# Shaping a minibinder against R1A-3

The surface covered by the binder was a mostly helical stretch of the late blight resistance protein-like protein R1A-3, from Forsythieae. It ran from an isoleucine and two acidic residues, past exposed tyrosines, to a proline-containing loop and a tryptophan. A 64-residue minibinder lay along it, making contact mainly through its second helix.

Target sequence: MSPNTALVSLFIFDSVLDDLMHLINNNSDRIVDVNDQIVMLHEELMLLGSSVTDIAVQQEAGHEDILIRAVDIAYEVEYVINSFPPVWYLTLRLPQLIEKIQLIRMSILEIKNKIYVAGVPRTFKISR

Starting binder: SGLEAFEEALEEAKEELKEAEGDEEEAKKLRERIEYLKKLIPRDKEYEKAKEARRKAQSGSSSQ

Co-folded model of the target and the binder:
């Protein structure tokens, strides 16, 4: 088996997003103090997965580092939320994960703006 | 760094547990934290190994 590891990244995002929803839905009383952060992490990770897909579909070589970093973050999220994490651990790790995702999304947005320069976008976004 | 921070947290929790004599609520919280850290440290090592293996596989398929 020798699938493109960048292509495999699409499946890790779906898996982690499902696990985040499971955490939210089945642990709400236990995680009440960090619930907003977990919801934010889910939203940020969803946006990252979409951005990775856009780059993977429309990009030439030269962006592999950003794709690798995005995949690493998805695996790190899975690692943090797997095995019934206690709230004190989530309080420590959730801000770190959210920041990492936001930084990568900013880098990806910059790349997409360079590609986008000639068009008239219907989804034009200013996130900088 | 992350592994070293977890190992330091484990040792600090053990020291705090010694000082929690007579406070069973705090001692219970510290014992639970210690038990989770003991599980977390070997998981962190396995996570880092898996990350390195992915990086090597990705590097082999990237044009650098």
């Amino acid at each position: 088996m020798s699938p493109n590891t960048a292509l495999v990244s699409l499946f890790i995002f779906d898996s982690v997003l499902d696990d985040l929803m499971h955490l939210i839905n089945n642990n709400s009383d236990r995680i009440v103090d960090v619930n907003d952060q977990i919801v934010m992490l889910h939203e940020e990770l969803m946006l990252l997965g979409s951005s990775v897909t856009d780059i993977a579909v429309q990009q030439e070589a030269g962006h592999e580092d950003i794709l690798i970093r995005a995949v690493d973050i998805a695996y790190e999220v899975e690692y943090v939320i797997n095995s019934f994490p206690p709230v004190w651990y989530l309080t420590l790790r959730l801000p770190q994960l959210i920041e990492k995702i936001q930084l990568i999304r900013m880098s990806i947005l910059e790349i997409k703006n360079k590609i986008y320069v000639a068009g008239v976008p219907r989804t034009f976004k200013i996130s900088r | 760094s992350g592994l070293e921070a977890f190992e330091e947290a484990l040792e600090e929790a053990k020291e705090e547990l010694k000082e929690a004599e007579g406070d069973e609520e705090e001692a219970k919280k510290l014992r639970e934290r210690i038990e989770y850290l003991k599980k977390l440290i070997p998981r962190d090592k396995e996570y880092e190994k898996a990350k390195e293996a992915r990086r090597k596989a990705q590097s082999g398929s990237s044009s650098q």

All structures and binding effects here came from computation, not experiment. Each round changed the current lead, initially the starting binder, and was compared with it. Residues belong to the binder unless marked as the target's.

## Round 1: D44E + R55L

D44 hydrogen-bonded to target Y79 and rested against it, while R55 touched target I68 and formed a salt bridge with target D72. My guess from the prediction was that D44E + R55L weakened binding. No reliable bound arrangement emerged. Leucine could not form the salt bridge and glutamate may have been too long, but the two effects could not be separated.

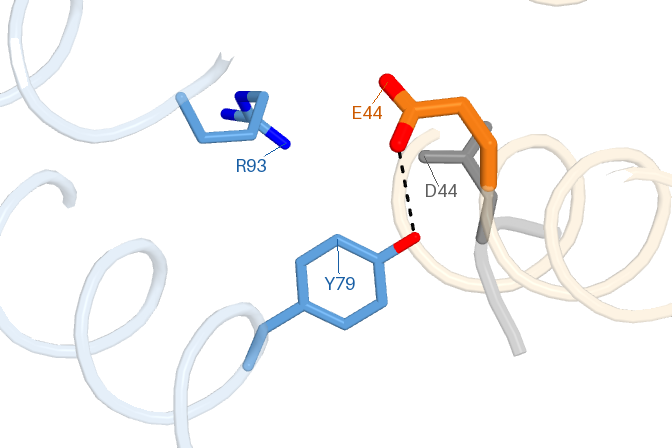
D44E beside target Y79 and R93, with the old side chain gray, the new one orange and target residues blue, as in all close-ups. Here and below, any dashes link polar atoms that lie close in one sampled model; a bond that most other predictions lack is treated as absent in the text.

## Round 2: A5L + F6E + Q58Y

A5 had no consistent contact, F6 lay against target Y89, and Q58 against target I68. Carrying these three changes, the binder was predicted to bind far more readily, and it became the current lead.

L5 reached target L92 and Q96. E6 stayed against target Y89, hydrogen-bonded to it and paired with target R93, while Y58 still touched target I68. Extra packing and complementary charge probably outweighed small losses at Y36, L40 and R43, though no single change could be credited.

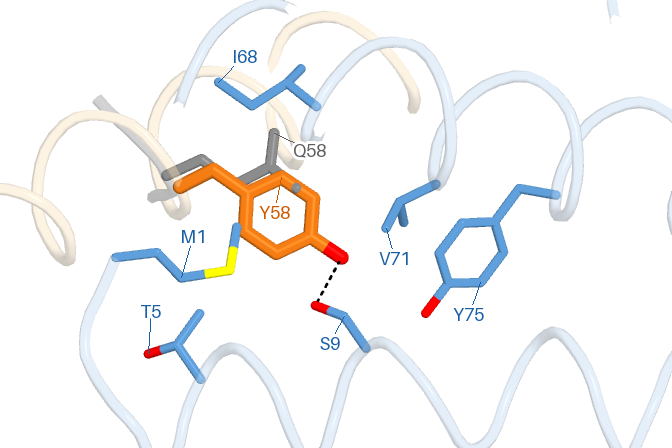
Q58Y among target residues including T5, S9, I68 and V71.

## Round 3: D44N + K51R

D44 hydrogen-bonded to target Y79, and K51 only grazed target D72. With D44N + K51R, the modelled association seemed to improve, and both changes were carried forward.

R51 formed a salt bridge with target D72, while N44 touched target Y79 without the hydrogen bond. E6 and L40 also gained contact with that tyrosine, although L5 left target L92. The new charge pair was a plausible cause, as was removing an acid near the target's acidic patch.

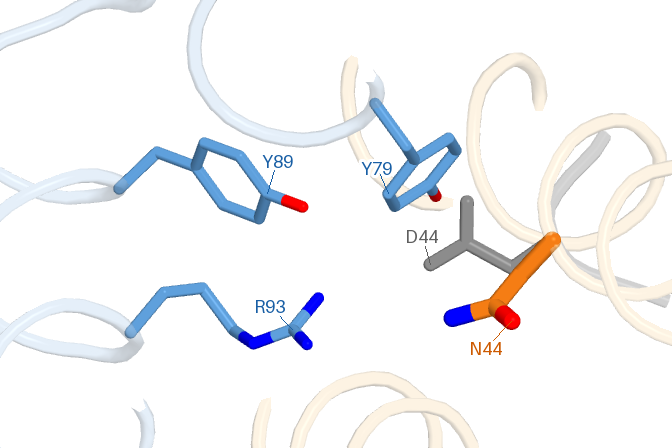
D44N with target Y79, Y89 and R93.

## Round 4: R33N + R55Y

R33 rested on target W88, and R55 touched target I68 and paired with target D72. The prediction suggested that R33N + R55Y greatly weakened binding.

N33 hydrogen-bonded to target W88, and Y55 lay against target I68 and D72. However, the salt bridge disappeared, as did a hydrogen bond from Y47 to the backbone of target D72. Losing either arginine might have been responsible.

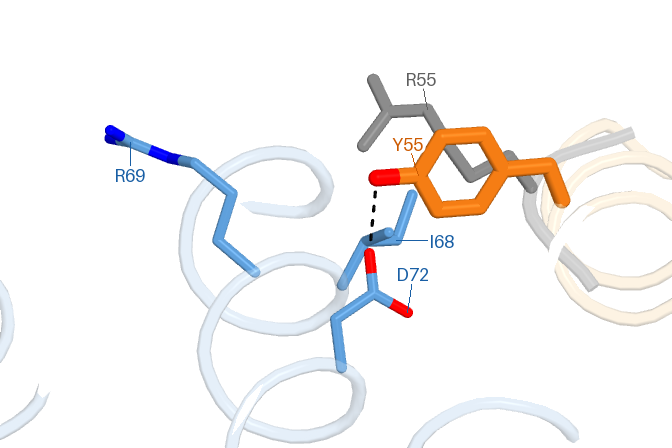
R55Y beside target I68, R69 and D72.

## Round 5: R33E + R54L

R33 touched target W88, while R54 paired with target D72 and lay against target Y75. After R33E + R54L, the binder was expected to bind much less readily. The complex could not be modelled with confidence. Leucine had no charge to offer target D72, a likely cost, though R33E may have contributed too.

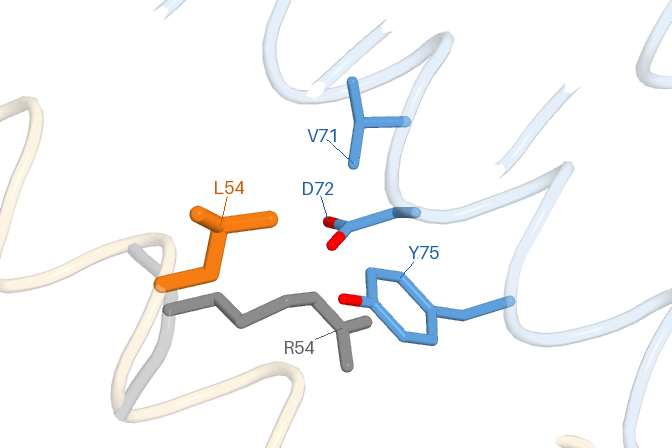
R54L near target V71, D72 and Y75.

## Round 6: N44Q

N44 sat against target Y79. With N44Q, the computed association seemed to deteriorate. Q44 kept that contact and added a backbone hydrogen bond to the same tyrosine, but E6 lost its contacts there. The extra methylene perhaps fitted this spot less comfortably.

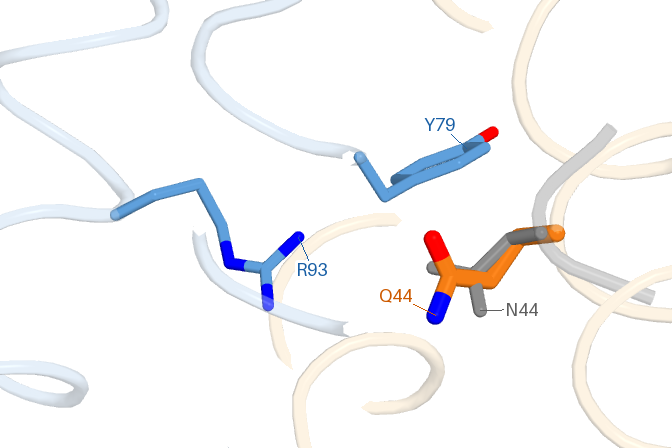
N44Q with target Y79 and R93.

## Round 7: R33E

R33 lay on the ring of target W88. My reading of the model was that R33E alone weakened binding. E33 still touched the tryptophan, so the contacts did not explain the result. Charge might: the electron-rich face of an indole attracts a cation and suits a carboxylate poorly.

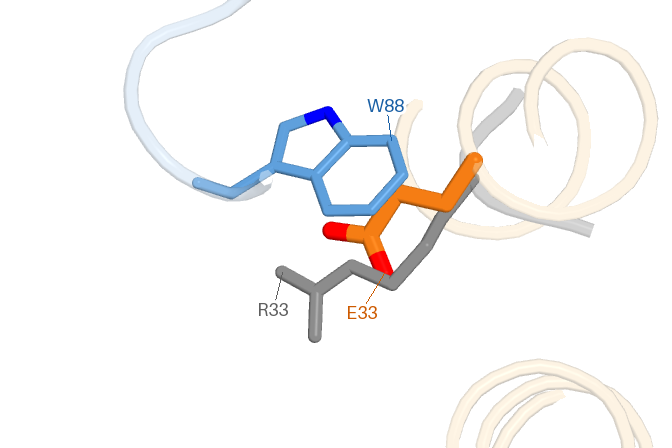
R33E next to target W88.

## Round 8: S1T + R43Q

S1 just brushed target Q96, and R43 made similarly faint contact with target Y79 and S83. Given S1T + R43Q, the binder was predicted to bind less readily.

T1 and Q43 remained marginal, by target Q96 and Y79 respectively, and Y58 shifted from target T5 to M1. These small differences offered no clear explanation.

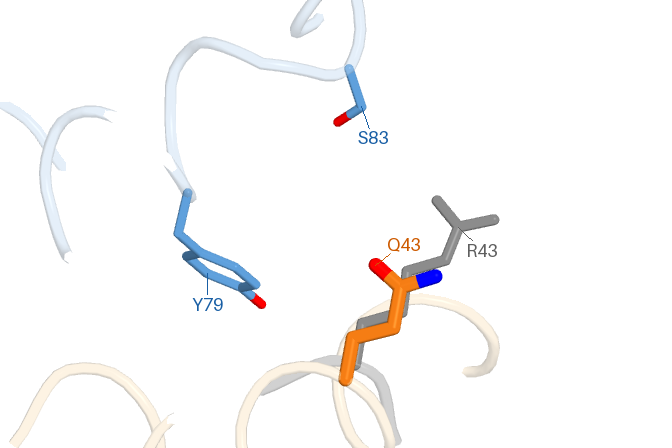
R43Q near target Y79 and S83.

## Round 9: N44Q + G60L + S61D

N44 touched target Y79, whereas G60 and S61, in the binder's tail, had no lasting contacts. With these changes, the modelled association appeared to worsen.

Q44 hydrogen-bonded to target Y79, D61 to target S2 and T5, and Y58 to target S9. L60 stayed free, and E6 no longer rested on target Y79. The added bonds apparently failed to offset N44Q, which had already been unfavorable alone.

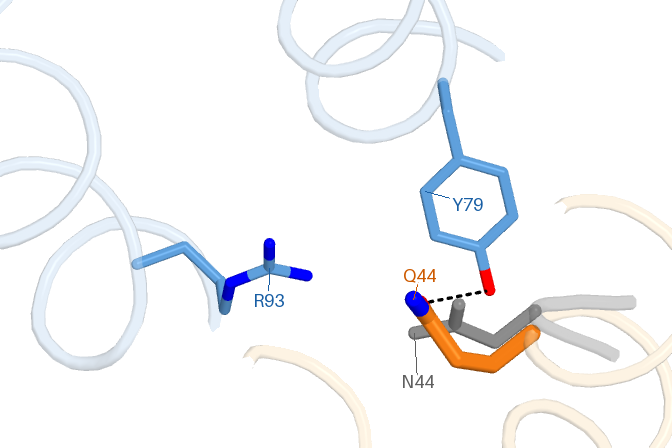
N44Q alongside target Y79 and R93.

## Round 10: L5Y + R33E + L37I

L5 touched target Q96, while R33 and L37 both lay against target W88. Going by the prediction, this combination weakened binding sharply.

Y5 reached target R93 as well as Q96, and E33 and I37 stayed on the tryptophan. Despite new hydrogen bonds from R43 and Y58, packing was lost between E6 and target Y89 and between L40 and target Y79. R33E probably explained part of the decline, with the other two changes possibly deepening it.

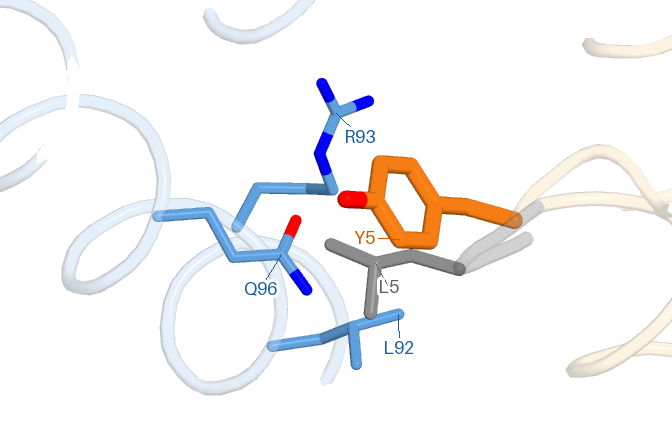
L5Y beside target L92, R93 and Q96.

## Round 11: L40E

L40 lay against target Y79 and Y89, with a backbone hydrogen bond to the former. Bearing L40E, the binder was predicted to bind more readily, and it became the current lead.

E40 kept the packing and hydrogen-bonded to both tyrosines. Glutamate likely suited them because its methylenes could touch the rings while its carboxylate accepted bonds from the hydroxyls. E6 gave up target Y79, G2 and N44 gained backbone hydrogen bonds to target Q96 and Y79, and Y47 moved its bond from the backbone of target D72 to that of E76.

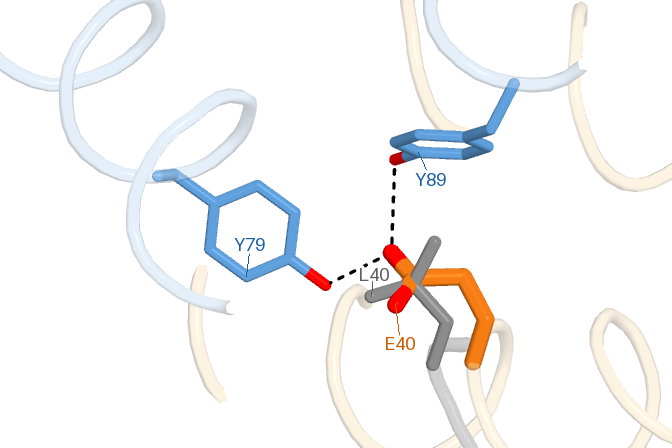
L40E with target Y79 and Y89.

## Round 12: Y47K

Y47 rested against target E76 and Y79 and hydrogen-bonded to the backbone of the former. With Y47K, the computed association seemed to decline.

K47 touched only target Y79, and R51 lost its salt bridge to target D72. Although lysine might look suited to an acidic patch, the broad ring and its hydroxyl apparently served better.

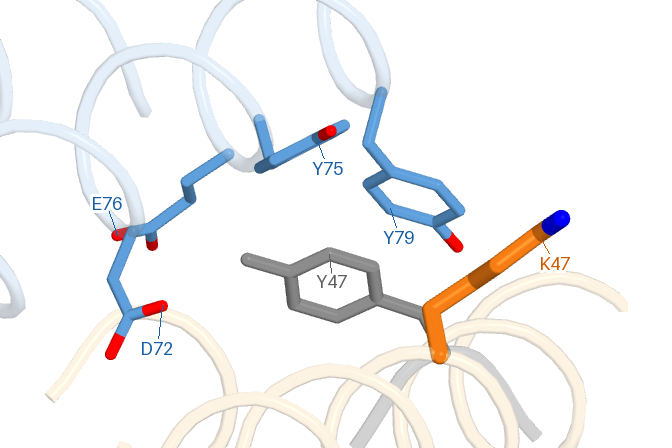
Y47K among target D72, Y75, E76 and Y79.

## Round 13: L5P + L37F + Y58M

L5 touched target Q96 and L37 touched target W88. Y58 nestled against target T5, I68 and V71 and hydrogen-bonded to target S9. My inference from the model was that these changes weakened binding considerably.

P5 hardly reached target Q96, and G2 lost its bond there. F37 spread across target W88, Y89 and L92, while M58 touched target M1, I68 and V71 without the hydrogen bond. Proline may have disturbed the first helix, but the other changes could also have been costly.

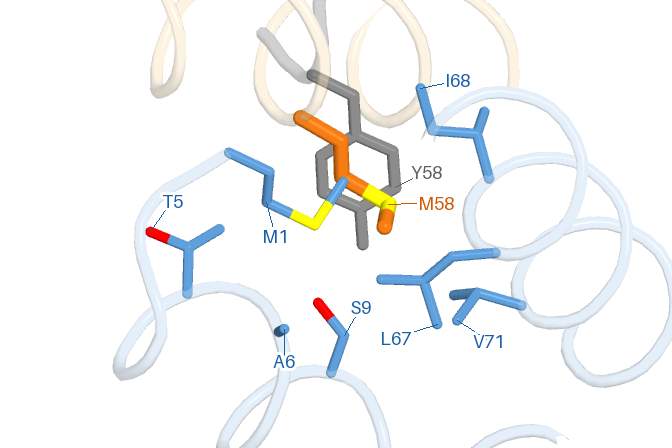
Y58M among target residues including M1, T5, S9, I68 and V71.

## Round 14: N44Q + R55Y + Y58S

N44 contacted target Y79, R55 target I68 and D72, and Y58 target T5, S9, I68 and V71. So altered, the binder was expected to bind far less readily.

Q44 added a hydrogen bond to target R93, Y55 lay against target I68 and R69, and S58 scarcely reached target I68. Positions 51 and 55 both lost their salt bridges to target D72, and R51 came close to the like-charged target K100. Lost packing and poorer charge pairing probably acted together.

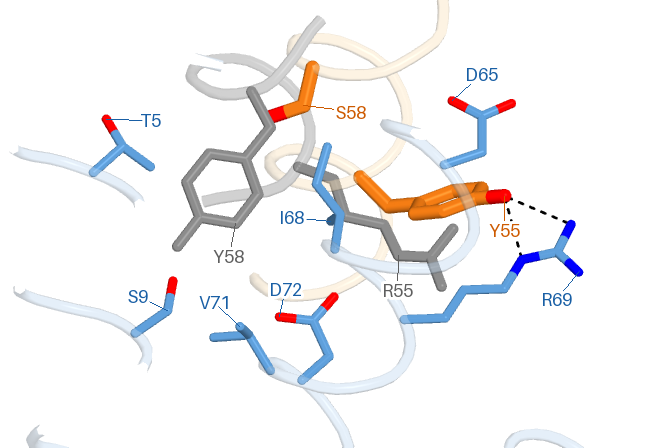
R55Y and Y58S with target residues including T5, S9, I68, R69 and D72.

## Round 15: R55H

R55 lay against target I68 and D72 and formed a salt bridge with the latter. With R55H, the modelled association seemed to hold, and the current lead was retained.

H55 still touched target I68 and hydrogen-bonded to target D72. A polar bond to that acid thus appeared sufficient here, perhaps because R51 and R54 still supplied positive charge.

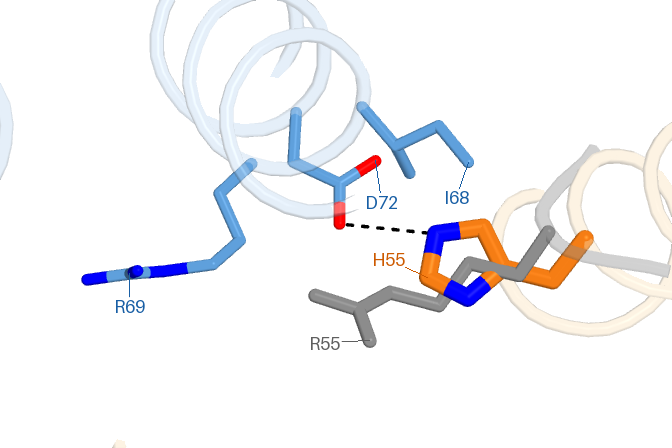
R55H beside target I68, R69 and D72.

## Round 16: R33D

R33 rested on target W88. My guess, based on the prediction, was that R33D weakened binding. D33 touched the tryptophan and even hydrogen-bonded to it. Like glutamate earlier, it fell short of arginine, consistent with a preference for a long, positive side chain beside this ring.

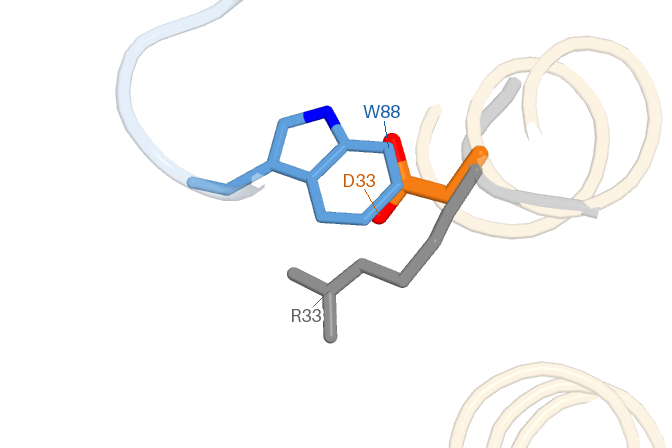
R33D next to target W88.

## What this target wants

The best design came from round 11 and carried A5L + F6E + L40E + D44N + K51R + Q58Y. Its interface was modelled confidently, and its predicted binding was far better than that of the starting binder.

Final binder: SGLELEEEALEEAKEELKEAEGDEEEAKKLRERIEYLKKEIPRNKEYEKAREARRKAYSGSSSQ

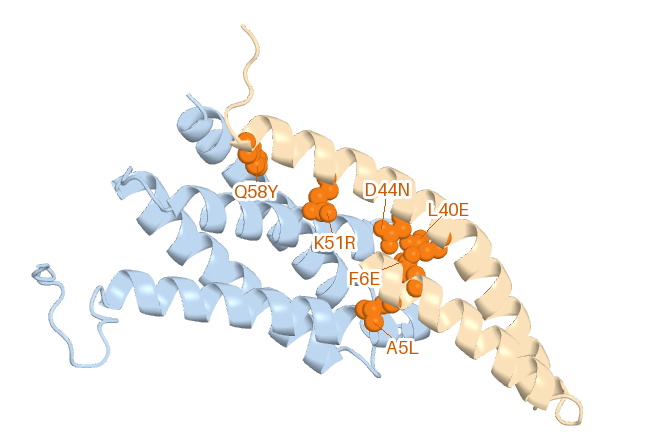
The whole final complex, with the target pale blue, the binder pale orange and the side chains that differ from the start as orange spheres.

Around target Y79 and Y89, the predictions favored side chains that both packed and hydrogen-bonded. Single changes supported glutamate over leucine at binder position 40, tyrosine over lysine at 47, and asparagine over glutamine at 44. Target W88 was covered by Y36, L37 and R33, with arginine preferred to either acid.

At target D72, the favored designs offered arginines at 51 and 54, with arginine or histidine at 55. The ends of the interface were held by L5 against target Q96, E6 against target Y89 and R93, and Y58 against target T5, S9, I68 and V71. Support for positions 5, 6, 51, 54 and 58 came only from combined changes.

The predictions argued against acids at 33, glutamine at 44 and lysine at 47. More tentatively, they disfavored proline at 5, removing the ring at 58, and replacements at 54 or 55 that lost the polar bond to target D72.